# Design review: a minibinder against CheW

The target is the chemotaxis protein CheW from a Chloroflexota bacterium, an adaptor that couples chemoreceptors to the kinase CheA.

Target sequence: MEQQLVIFELAEETYGIDIAHVESIIKVPRITPMPQSEEYVEGVINLRGEVVPVIDLRMRMDMPKVERTLDSRIVVVVLEEKRVGMIVDAVTEVITITQEDVQEMAALGGSAHAGMLTGIAKIEERLIICLDPAKILQADLQAAASMLEV

The starting binder has 70 residues and approaches the target with two helices.

Starting sequence: SAQAEIARMRAYPDRALAESTAEFNALQRLEEERGRGDPEVNRLLYDFLVRFYQEYFVPFGEFLAAVAAQ

The site on CheW centers on a hydrophobic surface formed by M34, P35, V41, V44, V51, P53 and I55, which extends toward L79, V84 and L137. Around it lie polar and charged residues, including R30, Q36, N46, E50, E80, K82 and Q138.

All structures and outcomes here are computed predictions, not laboratory measurements. Each mutant is made from, and compared with, the best design so far, called the template. Mutations always refer to the binder.

## 1. D14A/L49Y

Binder D14, in the first helix, forms a salt bridge with target K82 and lies near the like-charged E81. Binder L49, in the second helix, rests against target T32, M34, P35 and V44. It would seem that D14A/L49Y leaves predicted affinity far lower, so the template stays.

The mutant has no reliable modelled pose. Tyrosine may be too large for the space leucine occupies, but the salt bridge is removed too, and the two effects cannot be separated.

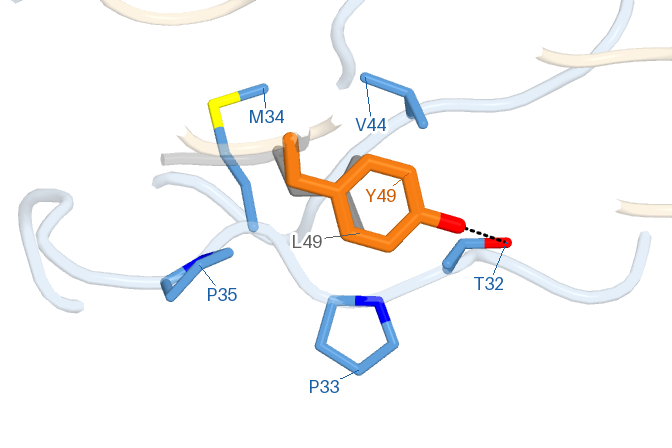
L49Y beside target T32, M34, P35 and V44, with the old side chain gray, the new one orange and the target's residues blue. In every panel, a dashed line is a polar contact in that particular model; the text follows the consensus of the predictions, so the two can differ.

## 2. T21S/G61T

Binder T21 touches target E50 and hydrogen-bonds to the backbone of target V51. Binder G61, in the second helix, makes a backbone hydrogen bond with target A139. The predicted interface of T21S/G61T is likely better than the template's, and this mutant becomes the template.

S21 keeps both interactions. T61 keeps the backbone bond and adds contact with target L137, Q138 and A139, although binder A65 loses target Q138. Filling space that glycine leaves empty plausibly helps, but neither mutation is tested alone.

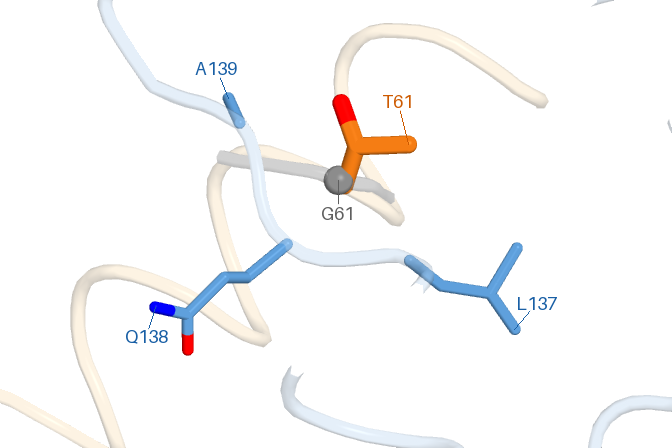
G61T with target L137, Q138 and A139.

## 3. F52W/Y53N/Y56D

These three aromatics of the second helix cover the middle of the site. F52 meets target M34, V44, V51 and P53; Y53 meets target M34, Q36, S37, V41 and the E38 backbone; Y56 meets target P53 and K82. The predicted affinity conferred by F52W/Y53N/Y56D trails the template's by a wide margin, and the mutant is dropped.

No dependable pose emerges. Enlarging one ring while replacing two others with short polar groups probably spoils the fit to this hydrophobic surface.

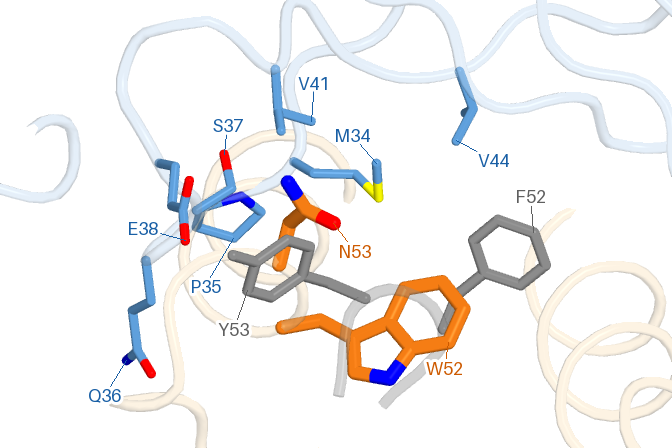
Y53N and F52W laid onto the template's pose, with target M34, P35, S37, V41 and V44.

## 4. I6L/A16K/T61N

Binder I6 and A16, in the first helix, make no consistent contact with CheW, while T61 touches target L137, Q138 and A139. I6L/A16K/T61N appears to leave predicted affinity much lower, and the template is kept.

N61 retains only target L137 and loses the backbone bond to A139. Binder F52 also loses target M34, and binder F57 loses target I55. The more polar asparagine may seat the helix poorly, though L6 and K16, still off the interface, could act through the binder's fold.

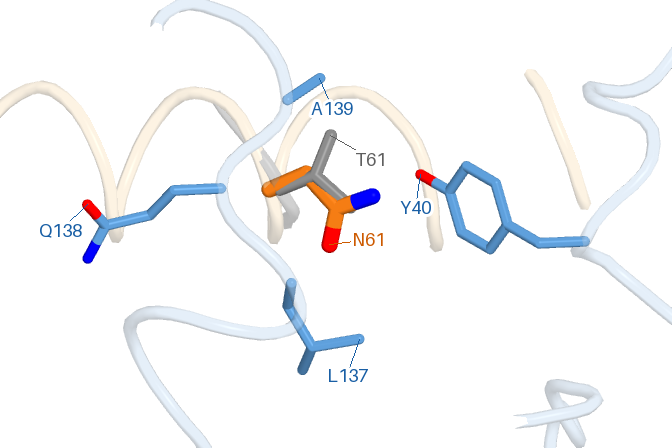
T61N with target Y40, L137, Q138 and A139.

## 5. S21V/L49F

Binder S21 touches target E50 and bonds to the V51 backbone, and L49 lies against target T32, M34, P35 and V44. The modelled interface of S21V/L49F is likely far worse than the template's, so it is not carried forward.

The binder cannot be placed with confidence. Valine lacks the hydroxyl that serine and threonine offer the target backbone. A ring at binder position 49 also accompanies a large loss for the second time, which suggests crowding, though either mutation could be responsible.

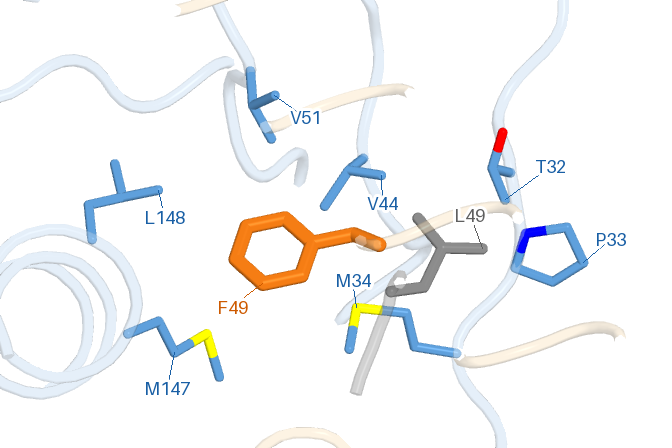
L49F with target T32, P33, M34, V44 and V51.

## 6. L49A

Here only binder L49 changes, shortening the side chain that meets target T32, M34, P35 and V44. The predicted affinity conferred by L49A roughly equals that of the template, which stays.

A49 touches only target M34. Binder F52 loses that methionine, but binder F24, F48 and E62 gain target I45, V51 and L141, respectively. Leucine's bulk seems dispensable, perhaps because the helices can settle slightly differently without it.

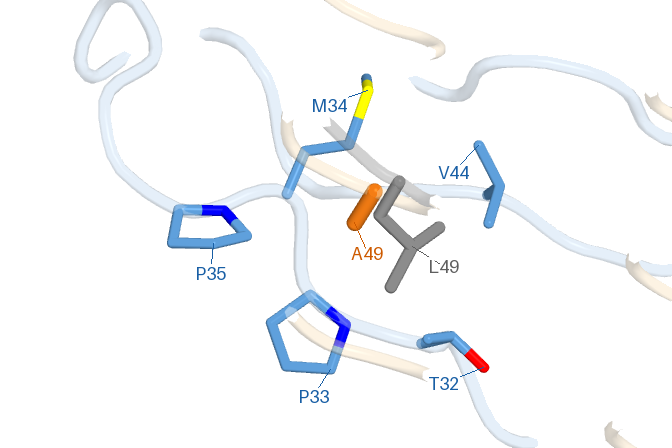
L49A with target T32, M34, P35 and V44.

## 7. R36Q/L49G/A65V

Binder R36, in the connecting loop, sits near the like-charged target R30. L49 has its contacts with target T32, M34, P35 and V44, and A65 only grazes target Q138 and A139. It would seem that R36Q/L49G/A65V leaves predicted affinity higher, and it becomes the template.

Q36 lies against target R30 without the charge repulsion, V65 reaches target Q138 and L141, and binder G49 just skims target residues 33 to 35. Binder L17 gains target V51 and K82, while the bonds from Y53 and T61 to the target backbone disappear. Less repulsion, more room and added nonpolar contact may all contribute.

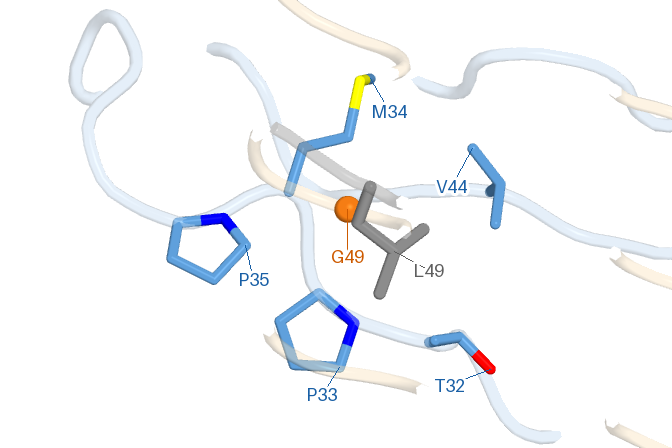
L49G with target T32, P33, M34, P35 and V44.

## 8. D14G/G49W

Binder D14 pairs with target K82, and binder G49 barely reaches target P33, M34 and P35. The predicted interface of D14G/G49W is likely much worse than the template's, and the mutant is set aside.

G14 makes no lasting contact. W49 meets target M34, S37, V41 and V44, but neighboring binder V50 loses target P35 and Q36. Tryptophan may wedge the helix away from that loop, consistent with the other rings tried here. The lost salt bridge and a helix-weakening glycine at 14 remain alternative explanations.

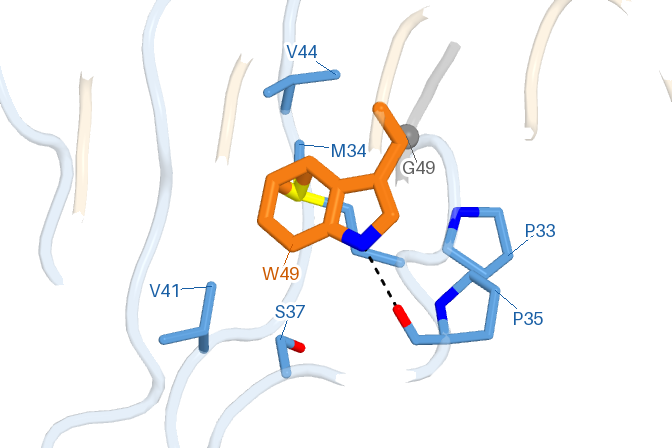
G49W with target M34, P35, S37, V41 and V44.

## 9. Y56M/F57L

Binder Y56 touches target P53, and F57 spans target V41, P53, I55 and L137. The predicted affinity conferred by Y56M/F57L trails that of the template, which is retained.

M56 has no consistent partner. L57 touches target M34, V41 and P53 but misses I55 and L137, and the salt bridge from binder R10 to target E80 is lost. Leucine probably lacks the reach to cover this patch, although Y56M may share the cost.

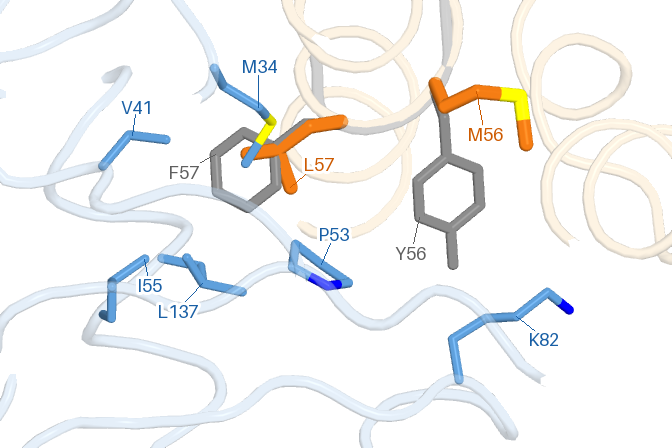
F57L and Y56M with target V41, P53, I55, K82 and L137.

## 10. P13L

Binder P13, in the first helix, only brushes target K82. P13L appears to leave predicted affinity higher, and it becomes the template.

L13 is just as marginal a contact, and binder L17 loses target V51 and K82, so the contacts do not explain the gain. Replacing proline with a good helix former may instead steady the binder's structure.

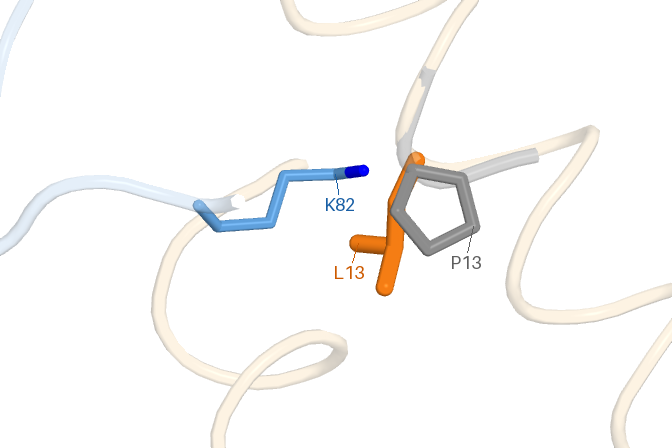
P13L near target K82.

## 11. Y46I

Binder Y46, in the second helix, rests on target P35 and hydrogen-bonds to target Q36. The modelled interface of Y46I is likely about equal to that of the template, which stays.

I46 loses the bond and only grazes the proline. These interactions seem to add little, perhaps because water competes for hydrogen bonds at the edge of the site.

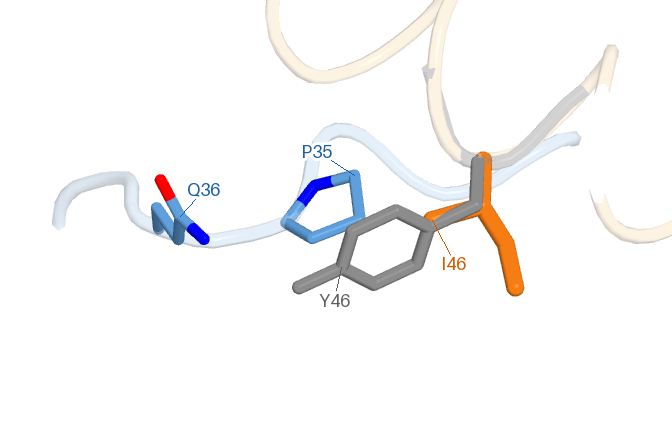
Y46I with target P35 and Q36.

## 12. D14T/F52H

Binder D14 forms the salt bridge with target K82, and F52 contacts target M34, V44, V51 and P53. The predicted affinity conferred by D14T/F52H about equals the template's, and neither mutation is adopted.

T14 hydrogen-bonds to target K82, so a neutral polar group apparently suffices. H52 keeps target M34 and V51, while binder F57 gains M34 and binder L17 regains V51, possibly offsetting the smaller ring.

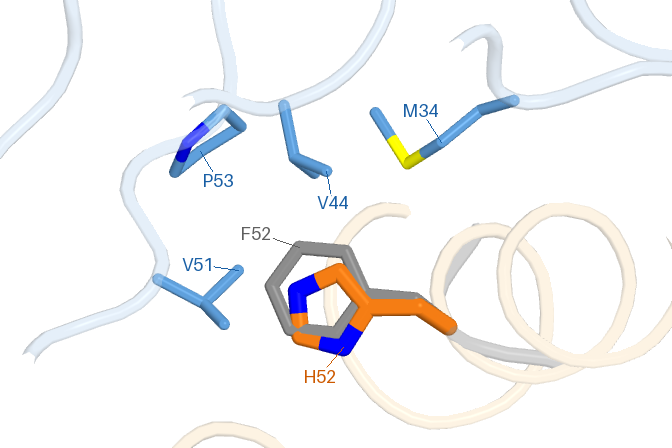
F52H, from the double mutant, with target M34, V44, V51 and P53.

## 13. F52H

Binder F52 is now changed alone, at its seat among target M34, V44, V51 and P53. It would seem that F52H leaves predicted affinity where it was, and the template stands.

Again H52 keeps target M34 and V51, and binder F57 picks up M34. A smaller flat ring seems adequate, and the comparison suggests that D14T is also close to neutral.

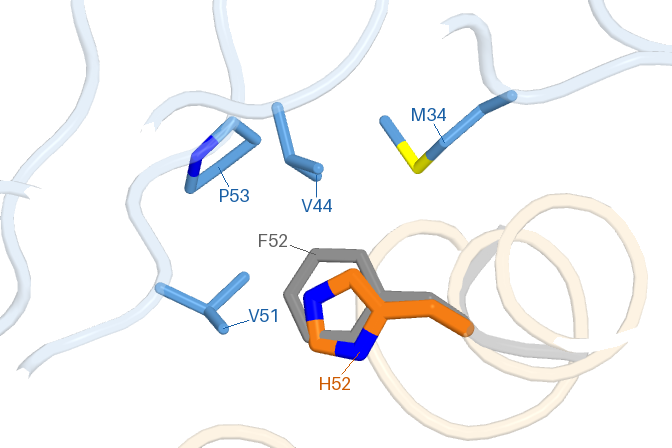
F52H as a single mutation, with target M34, V44, V51 and P53.

## 14. Y56S

In the current template, binder Y56 touches target P53 and K82. The predicted interface of Y56S is likely on a par with the template's, so tyrosine stays.

S56 makes no persistent contact, while binder L17, F24 and F57 gain target K82, I45 and M34, respectively. This ring appears dispensable, which points toward positions 52 and 53 in mutant 3 and position 57 in mutant 9, without proving their responsibility.

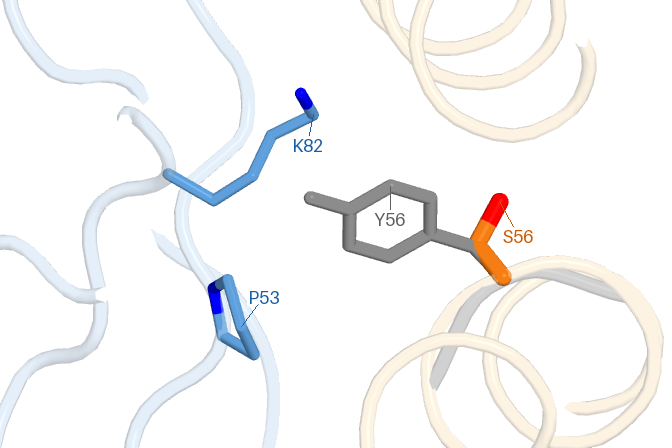
Y56S with target P53 and K82.

## 15. G49M/Y53W/F57M

Binder G49 skims target residues 33 to 35, Y53 meets target M34, S37 and V41, and F57 covers target V41, P53, I55 and L137. The predicted affinity conferred by G49M/Y53W/F57M trails the template's, and the mutant is discarded.

M49 contacts target T32, M34, P35, G43 and V44, but binder L45, F48 and V50 lose target T32, V51 and P35, respectively. W53 gives up target S37, and M57 touches only target P53 and L141. Added bulk may displace the helix while methionine covers less of phenylalanine's patch, but no single cause is isolated.

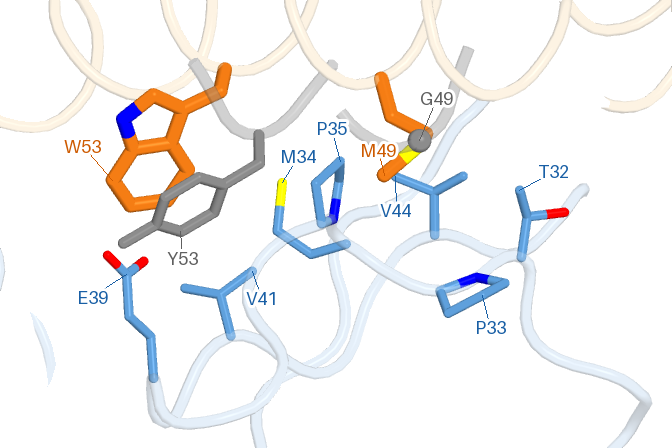
Y53W and G49M with target T32, M34, P35, V41 and V44.

## 16. L17V/Q28E

In the first helix, binder L17 touches target E50 and Q28 hydrogen-bonds to target N46. L17V/Q28E appears to leave predicted affinity essentially unchanged, and the template remains.

V17 only brushes target E50 and V51. E28 keeps the bond to target N46, probably because glutamate, like glutamine, can accept a hydrogen bond from its amide.

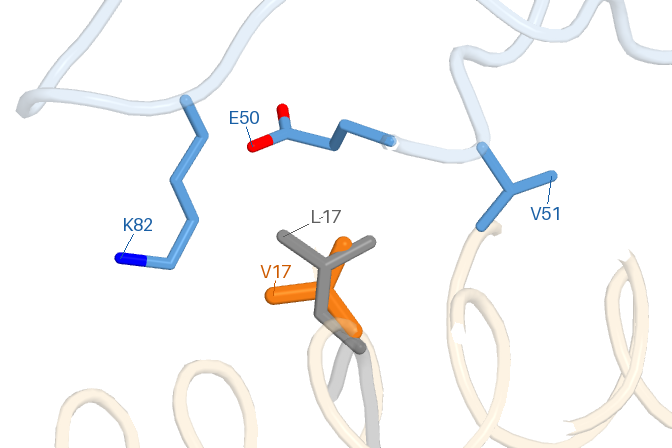
L17V with target E50, V51 and K82.

## The best design

The best design is mutant 10, carrying P13L/T21S/R36Q/L49G/G61T/A65V relative to the start. Its predicted binding is far better than the starting binder's, and its interface is modelled with confidence.

Final sequence: SAQAEIARMRAYLDRALAESSAEFNALQRLEEERGQGDPEVNRLLYDFGVRFYQEYFVPFTEFLVAVAAQ

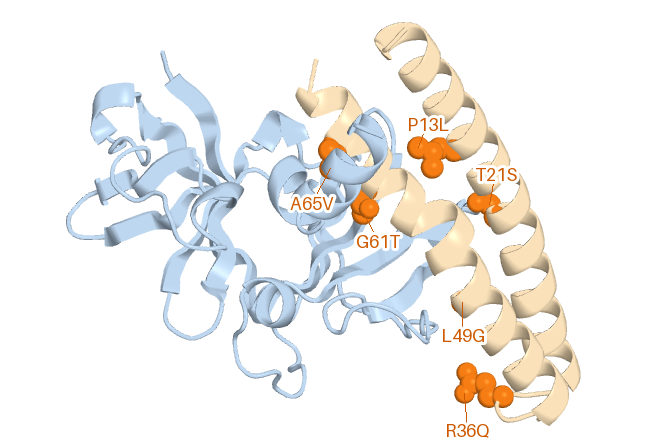
The final complex, with the target pale blue, the binder pale orange and the side chains that differ from the start as orange spheres.

## What the predictions favor

The predictions favor aromatic coverage of CheW's hydrophobic center. Binder F57 spans target V41, P53, I55 and L137, and Y53 covers target M34 and V41. Every mutant replacing either fares worse, though always alongside other mutations. Position 52 accepts phenylalanine or histidine. Binder F24, F60 and L64 supply further nonpolar contact but are untested.

Around that center, the favored designs have a hydroxyl at binder 21 for the target V51 backbone and hydrogen-bonding groups at 25 and 28 for target N46. They place aspartate or threonine at 14 for target K82, and binder R10 and E31 pair with target E80 and R30. The gains come with leucine replacing proline at 13, neutral glutamine at 36, and compact, branched T61 and V65 near target residues 137 to 144. Only P13L is shown to help alone. Binder Y46 and Y56 can each be replaced at little predicted cost.

The clearest thing to avoid is a large ring at binder position 49, facing the target's M34 and P35 loop. Glycine, alanine and leucine are accommodated there, whereas every mutant with an aromatic, each also carrying a second mutation, is predicted to bind far worse.